The target is a CinA C-terminal domain-containing protein from Chloroflexota.

Target sequence: MALAQAVITALAQRQWTLATAESCTGGLLGDWLTNIAGSSQVYLGGIIAYANSAKQQLLHVPASTLATVGAVSAETALAMAQGTAQALGATVGLSTTGIAGPGGGSLEKPVGLVYLGLALPNQALVEQHVWPYDRLGNKQASAQRALEWLLEQLNA

Starting minibinder sequence: GNGSDDPNDLVVELRIDGKVVWEQNAPGDSSYDELARHFDTPEVERILRKYPRSAPSQLVIRRRR

Modelled complex:
Amino acid sequence: MALAQAVITALAQRQWTLATAESCTGGLLGDWLTNIAGSSQVYLGGIIAYANSAKQQLLHVPASTLATVGAVSAETALAMAQGTAQALGATVGLSTTGIAGPGGGSLEKPVGLVYLGLALPNQALVEQHVWPYDRLGNKQASAQRALEWLLEQLNA
Amino acid sequence: GNGSDDPNDLVVELRIDGKVVWEQNAPGDSSYDELARHFDTPEVERILRKYPRSAPSQLVIRRRR
């Protein structure tokens, strides 16, 4: 996959490492990154944190954040990205959390709502999307955008 | 504290289509969780409502230069 290769190459050039925290993408980021030969030089691993208890226990997302704004939120996405970088000792943390559908949406949080989190050495970022696809399409769009977005920051 | 508590060490920015449309300074020892709450404040919600949902929105927490 050309995108995953570009991310691995850019991280290697910076001598940076990456950890992922995936909820709605279910492991797609880890799968796509590890498809690249030599990825173990920069990709340290990932945590699939599908349940709120996994977000709390493994990624140290605060219980109050989950109780107030919920798992699909900017706050949770940032905490997940920071948490996975800290847990694995990585330079960069990249996270996904959202509502792939077909159910699980509300008026305030529609199906397709996804937050992508990114923790870098001197900044932290969240990007919000509402994807228009079916369940698998929303998962794939989220994983693809997460890698594209990381590459943009690495090439900036 | 032992960390930086300079009120200008961090900046929180709201960006729409890559353009900063709101920002606030924060002390360098602020937690990401506390700063990310700006995405869910009435002030930021009012700003976000001025733009179409198709315009990507970002909250950026960065150190000053």
């Amino acid at each position: 996959m050309a995108l995953a290769q570009a991310v691995i190459t850019a991280l290697a050039q910076r001598q940076w490492t990456l950890a992922t925290a995936e909820s709605c993408t279910g492991g797609l980021l880890g799968d796509w990154l590890t498809n690249i030969a030599g990825s173990s030089q920069v990709y340290l691993g990932g945590i699939i944190a599908y349940a709120n208890s996994a977000k709390q226990q493994l990624l140290h997302v605060p219980a109050s954040t989950l109780a107030t704004v919920g798992a699909v939120s900017a706050e949770t996405a940032l905490a997940m990205a920071q948490g996975t970088a800290q847990a694995l000792g990585a330079t960069v943390g990249l996270s996904t959390t959202g509502i792939a559908g077909p159910g699980g949406g509300s008026l305030e949080k529609p199906v397709g709502l996804v937050y992508l989190g990114l923790a870098l050495p001197n900044q932290a970022l969240v990007e919000q999307h509402v994807w228009p696809y079916d369940r698998l399409g929303n998962k794939q769009a989220s994983a693809q955008r997460a890698l594209e977005w990381l590459l943009e920051q690495l090439n900036a | 504290g032992n960390g930086s508590d300079d009120p200008n060490d961090l900046v929180v920015e709201l960006r729409i289509d890559g353009k900063v449309v709101w920002e606030q300074n924060a002390p360098g020892d602020s937690s990401y969780d506390e700063l990310a709450r700006h995405f869910d404040t009435p002030e930021v919600e009012r700003i976000l409502r001025k733009y179409p949902r198709s315009a990507p929105s970002q909250l950026v927490i960065r150190r000053r230069r």

All structures and binding effects described here come from a prediction model, not from laboratory measurements.

## Round 1: Positions 32, 58 and 60

Changing the binder's tyrosine 32 to isoleucine, glutamine 58 to glutamate and valine 60 to proline makes predicted binding far weaker. The original residues touch the target's Ala124, Glu127 and Leu125, respectively, but the variant cannot be placed reliably. Proline may disrupt the binder's third strand, and glutamate may repel Glu127, though the effects cannot be separated. The starting design remains the template for further changes.

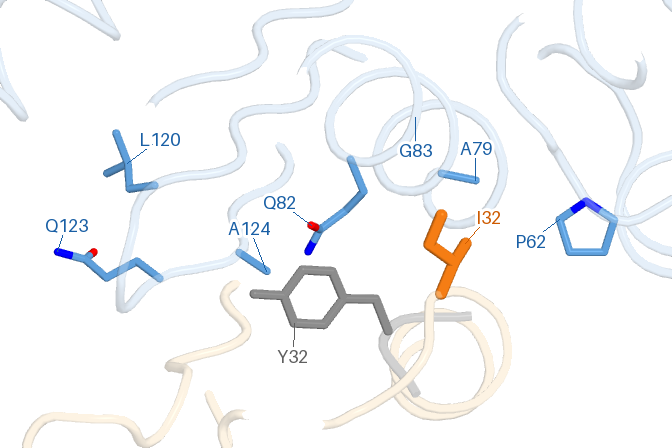
Tyrosine 32 (old side chain, gray) to isoleucine (new, orange), with target residues in blue, including Gln82, Gln123 and Ala124. Here and below, any dashes link polar atoms that lie close in one sampled model; the text follows the consensus of the predictions, so the two can differ.

## Round 2: Position 61

With isoleucine 61 changed to leucine, the modelled interface deteriorates sharply. Ile61 pairs its backbone with the target's Ala124, whereas the variant has no dependable bound arrangement. Isoleucine branches right beside the backbone, a shape that favors strands, and leucine may support the pairing less well.

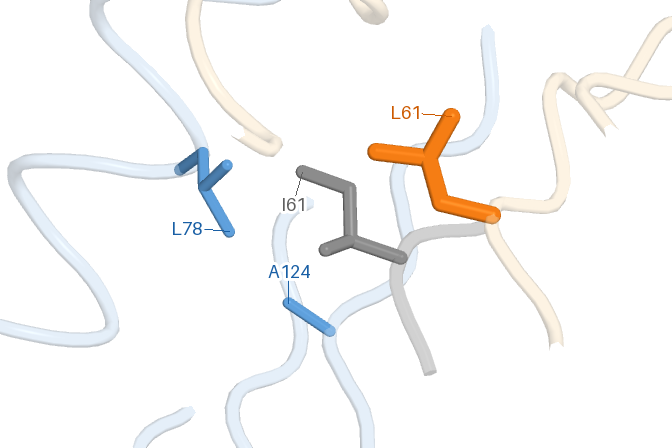
Isoleucine 61 to leucine, beside the target's Leu78 and Ala124.

## Round 3: Position 54

Serine 54 to aspartate leaves computed binding about level. Neither residue makes lasting contact with the target from this binder loop, which probably explains why the added charge matters so little. The template keeps serine.

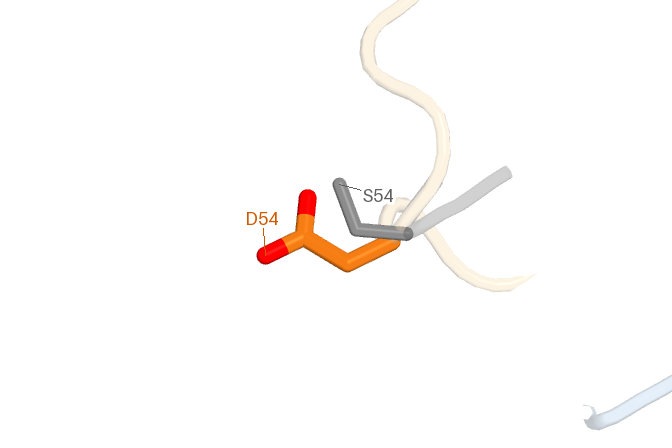
Serine 54 to aspartate, with no target residue near enough to show.

## Round 4: Position 57

Serine 57 to valine strengthens predicted binding. The backbone hydrogen bond to the target's Gln128 survives, while serine's side-chain bond to it disappears. Nearby, the binder's Phe39 trades contact with the target's Val126 for Tyr115.

Valine's preference for strands may steady the backbone pairing enough to outweigh the lost bond. Val57 joins the template.

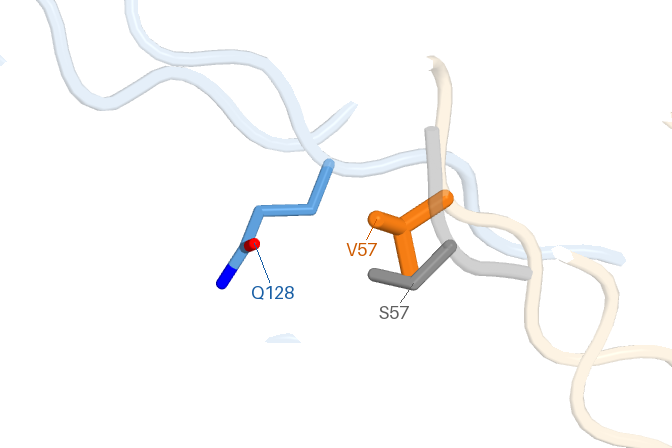
Serine 57 to valine, next to the target's Gln128.

## Round 5: Position 33

Changing aspartate 33 to threonine improves the modelled interface greatly. From the binder's first helix, aspartate only grazes the target's Pro62, Glu75 and Gln82, while threonine settles against Leu78 and Ala79. The binder's Arg37 gains a salt bridge to Glu75, and its Tyr32 reaches the target's Gln123. Its Asp40 now rests on the target's Val69 and no longer crowds Glu75.

Removing a negative charge near Glu75 and adding a methyl group plausibly lets the helix sit better on this nonpolar patch. Thr33 is carried forward.

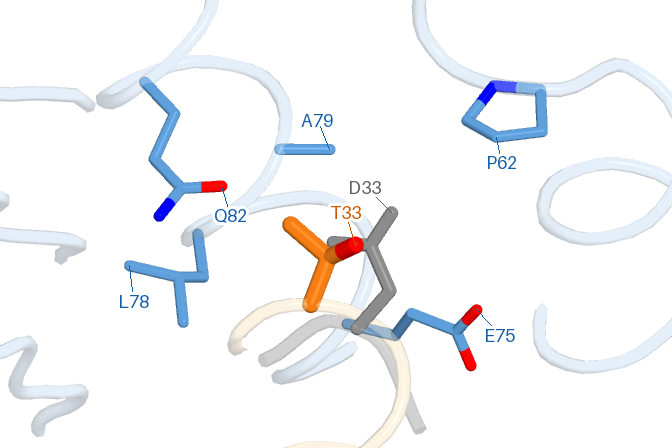
Aspartate 33 to threonine, with the target's Glu75, Leu78, Ala79 and Gln82.

## Round 6: Position 40

Computed binding goes down steeply on changing aspartate 40 to leucine. Both residues touch the target's Val69, but the binder's Thr33 slips off the target's Leu78 and Ala79 toward Glu75. A bulkier, nonpolar side chain seems to shift the whole helix, so Asp40 stays.

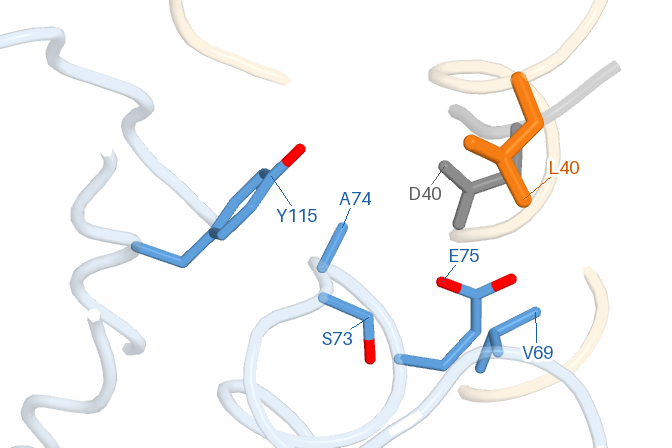
Aspartate 40 to leucine, near the target's Val69, Ala74 and Glu75.

## Round 7: Position 57

Valine 57 to leucine gives much weaker predicted binding. Leucine keeps the backbone bond to the target's Gln128 and even packs against that residue, yet the binder's Thr33 loses its hold on the target's Leu78 and Ala79. Together with the serine result, this suggests that valine's compact, strand-friendly shape matters more than being nonpolar.

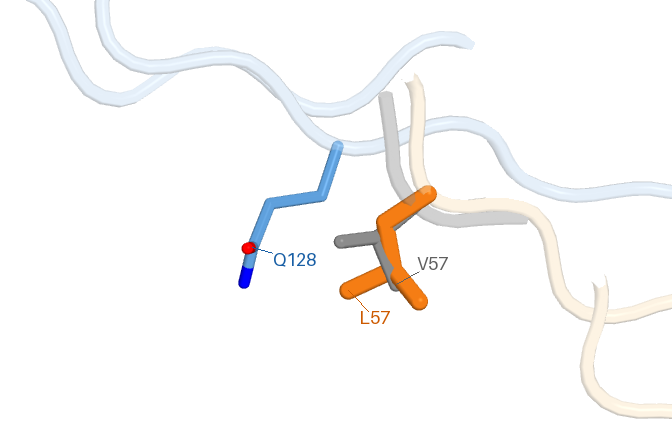
Valine 57 to leucine, alongside the target's Gln128.

## Round 8: Position 40

When the change is aspartate 40 to phenylalanine, the modelled interface deteriorates badly. The ring lies against the target's Tyr115 instead of Val69. The binder also loses Thr33's nonpolar packing and Arg37's salt bridge with the target's Glu75, so making room for the ring appears to unseat the helix.

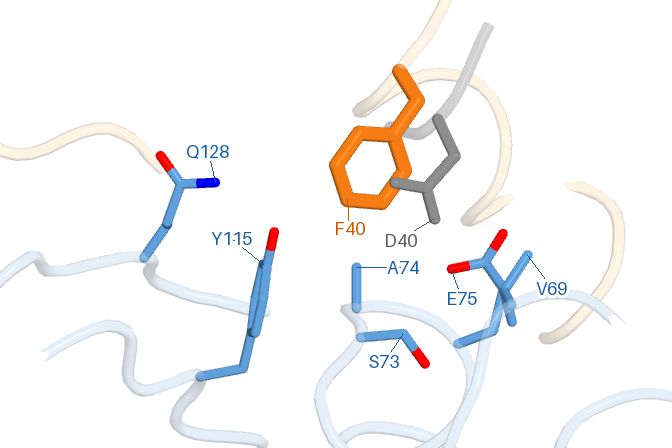
Aspartate 40 to phenylalanine, with the target's Val69, Glu75 and Tyr115.

## Round 9: Position 53

Arginine 53 to tyrosine makes little difference to predicted binding. From its loop, arginine skims the target's Leu107, Pro110 and Val130, and tyrosine rests more firmly on Val130. That peripheral contact brings no evident benefit, and the template keeps arginine.

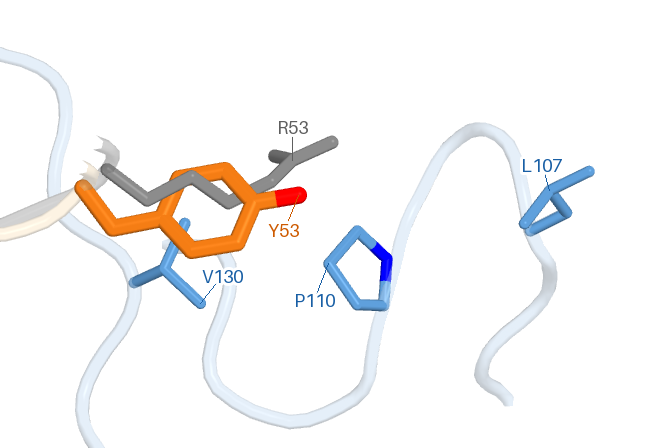
Arginine 53 to tyrosine, near the target's Leu107, Pro110 and Val130.

## Round 10: Positions 39, 45 and 48

Phenylalanine 39 to methionine, glutamate 45 to glutamine and leucine 48 to isoleucine arrive together, and computed binding goes up. Met39 retains contact with the target's Ala74 and Gln128 and exchanges Tyr115 for Val126. In the binder's second helix, positions 45 and 48 begin to engage Gln128, Gln45 through a hydrogen bond and Ile48 through packing.

The binder's Ala36 also meets the target's Leu78, and its Arg37 hydrogen-bonds to the target's Thr68 and touches Val69. Enclosing Gln128 more fully may help, but no single change can take the credit. All three enter the template.

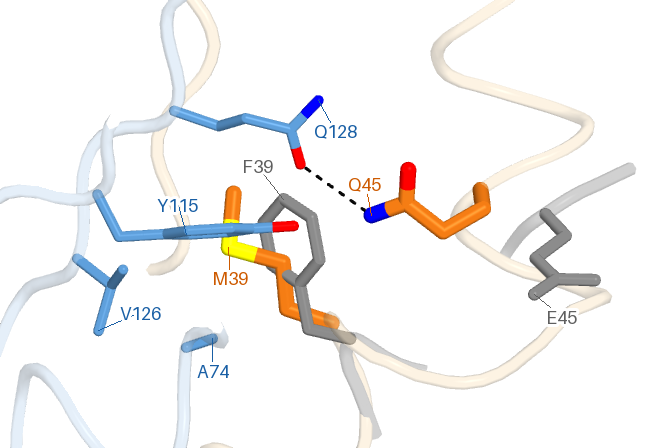
Phenylalanine 39 to methionine and glutamate 45 to glutamine, with the target's Ala74, Tyr115, Val126 and Gln128.

## Round 11: Position 40

Aspartate 40 to tryptophan weakens predicted binding drastically. In the current template, Asp40 nestles against the target's Val69, Ser73 and Ala74 and hydrogen-bonds to the backbone of Ala74 and Glu75, despite the latter's like charge. The variant yields no trustworthy placement, probably because tryptophan is too large and cannot reproduce those bonds.

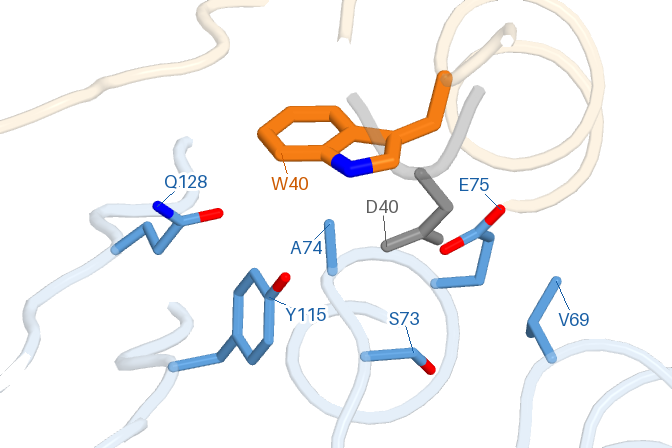
Aspartate 40 to tryptophan, beside the target's Val69, Ser73, Ala74 and Glu75.

## Round 12: Positions 32, 33 and 58

Computed binding holds steady after changing tyrosine 32 to arginine, threonine 33 to isoleucine and glutamine 58 to isoleucine. Arg32 keeps the target's Ala124 but loses Gln123. Ile33 adds the target's Glu75 to threonine's contacts with Leu78, Ala79 and Gln82. Ile58 gives up a hydrogen bond to the target's Glu127 while packing against it and Leu125. Gains and losses may cancel, or each may be small. The template stays as it is.

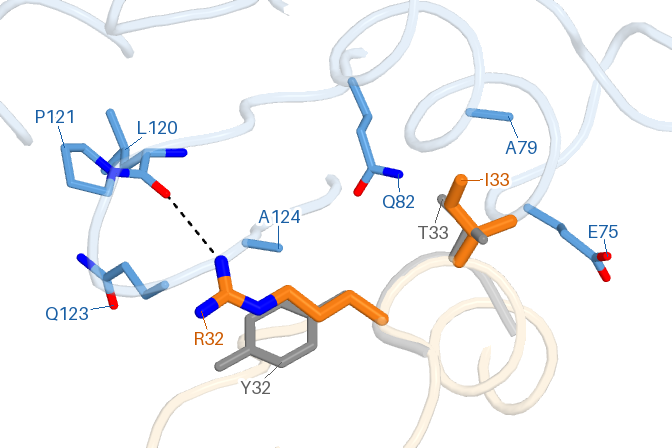
Threonine 33 to isoleucine and tyrosine 32 to arginine, with the target's Glu75, Ala79, Gln123 and Ala124.

## Round 13: Positions 32, 57 and 62

With tyrosine 32 to threonine, valine 57 to leucine and arginine 62 to proline, the modelled interface deteriorates severely. Thr32 hydrogen-bonds to the target's Gln82 instead of lying against Gln123 and Ala124. Leu57 keeps valine's contacts, and Pro62, like arginine, only brushes the target's Asn122 and Gln123.

New hydrogen bonds from the binder's Arg63 to the target's Leu120 and Asn122 do not compensate. Leu57 is a suspect, given round 7, but the other changes may contribute.

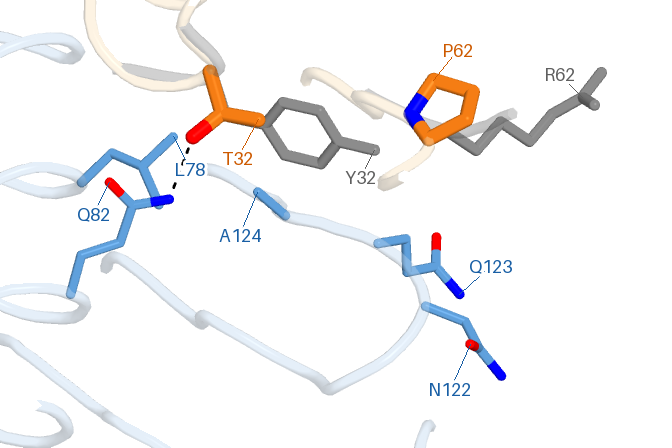
Tyrosine 32 to threonine and arginine 62 to proline, near the target's Gln82, Asn122, Gln123 and Ala124.

## Round 14: Position 40

Aspartate 40 to lysine sends computed binding far down. A positive charge might seem suited to the target's Glu75, but lysine loses aspartate's bonds to the target backbone and scarcely reaches Tyr115. The binder's Arg37 also lets go of the target's Thr68 and Val69. A short hydrogen-bond acceptor apparently matters more here than opposite charge.

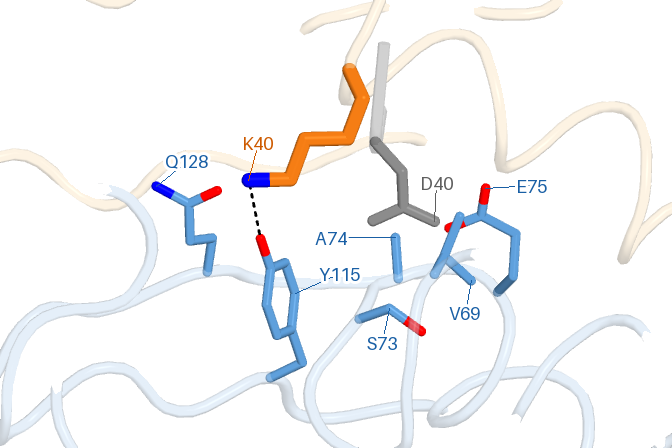
Aspartate 40 to lysine, with the target's Ala74, Glu75 and Tyr115.

## Round 15: Position 58

Predicted binding is essentially unchanged by glutamine 58 to methionine. Glutamine's hydrogen bond and packing with the target's Glu127 give way to nonpolar contact with Leu125 and Trp149. The trade looks roughly even, and Gln58 remains.

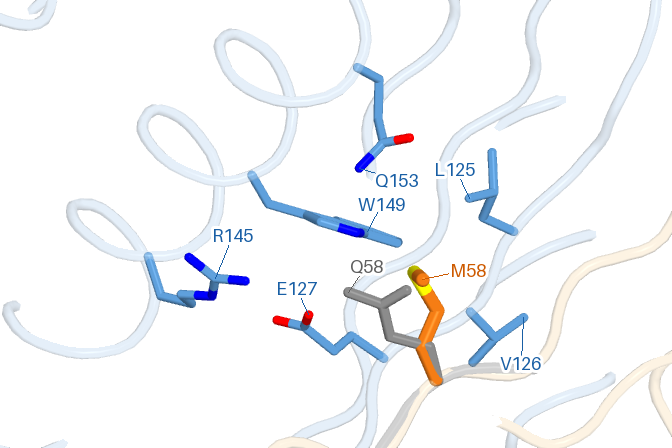
Glutamine 58 to methionine, among the target's Leu125, Glu127 and Trp149.

## Round 16: Position 53

Changing arginine 53 to glycine leaves the modelled interface about as good as before. Arginine's packing on the target's Val130, present in this template, disappears, as does contact between the binder's Ile48 and the target's Gln128. Neither appears essential.

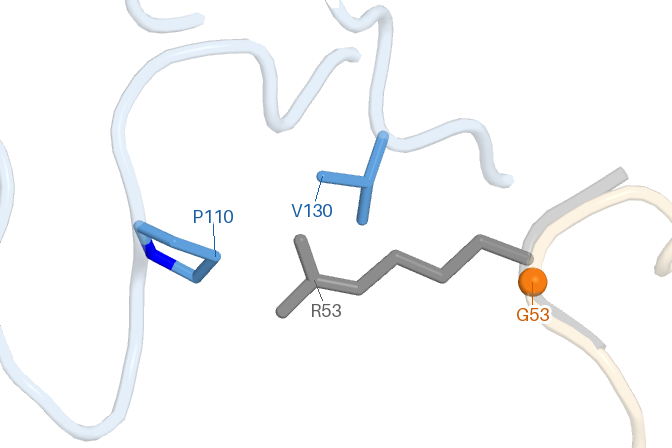
Arginine 53 to glycine, near the target's Pro110 and Val130.

## Round 17: Position 53

Arginine 53 to phenylalanine hardly moves computed binding. The ring takes over arginine's contact with the target's Val130, suggesting that the positive charge contributes little.

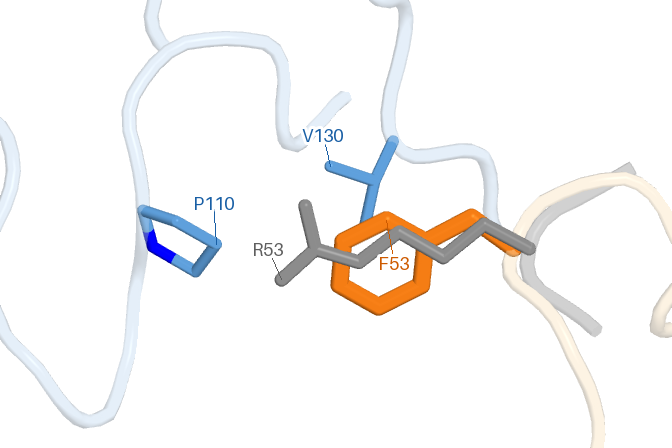
Arginine 53 to phenylalanine, beside the target's Pro110 and Val130.

## Round 18: Position 53

After arginine 53 to valine, predicted binding is much the same. Valine also reaches the target's Val130, while the binder's Ile48 loses touch with the target's Gln128. This loop position seems indifferent to size, and Arg53 stays.

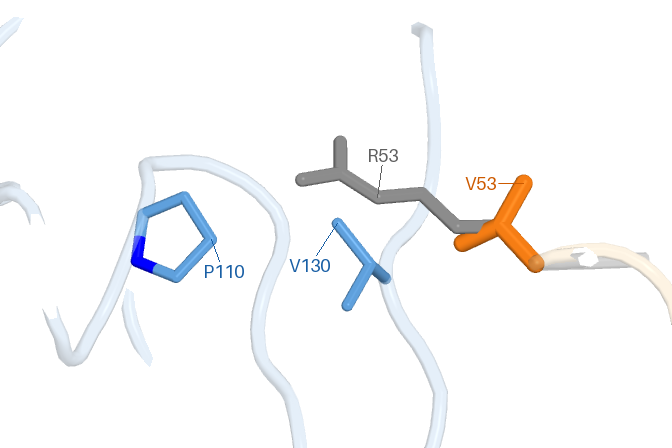
Arginine 53 to valine, with the target's Pro110 and Val130.

## Round 19: Position 39

Methionine 39 to glycine leaves computed binding roughly where it is. Methionine lies against the target's Ala74, Val126 and Gln128, whereas glycine makes only glancing contact with Ala74. The contacts do not explain why this loss costs so little, but the result cautions against crediting round 10 to methionine's packing. The template retains Met39.

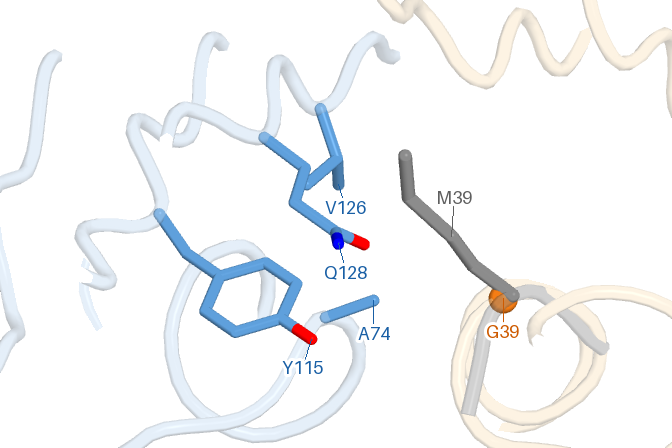
Methionine 39 to glycine, with the target's Ala74, Val126 and Gln128.

## The resulting design

The best design overall is the template from round 10: GNGSDDPNDLVVELRIDGKVVWEQNAPGDSSYTELARHMDTPEVQRIIRKYPRSAPVQLVIRRRR

It carries Thr33, Met39, Gln45, Ile48 and Val57. Its interface is modelled with confidence, and its predicted binding is far stronger than the starting design's.

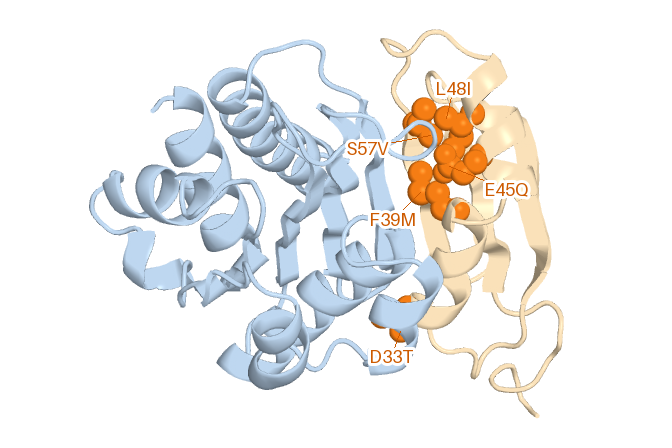
The whole complex, with the target pale blue, the binder pale orange and side chains that differ from the start as orange spheres.

## What this target wants

The predictions favor a binder strand whose positions 57, 59 and 61 pair with the backbone of the target's Gln128, Val126 and Ala124. Side chains that branch beside the backbone fare best, valine at 57 and isoleucine at 61. Avoid leucine at either. Proline in this strand looks risky, although it appears only alongside other changes.

On the binder's first helix, the predictions favor an uncharged residue such as threonine at 33, against the target's Leu78 and Ala79. The binder's Arg37, never varied, supplies a salt bridge to the target's Glu75. Position 40 prefers aspartate, which can bond to the target backbone, so avoid bulky or positive replacements there.

Met39, Gln45 and Ile48 are favored as a set around the target's Gln128, though 39 tolerates glycine. Binder position 58 accepts polar or nonpolar side chains, and loop positions 53 and 54 have little effect on predicted binding.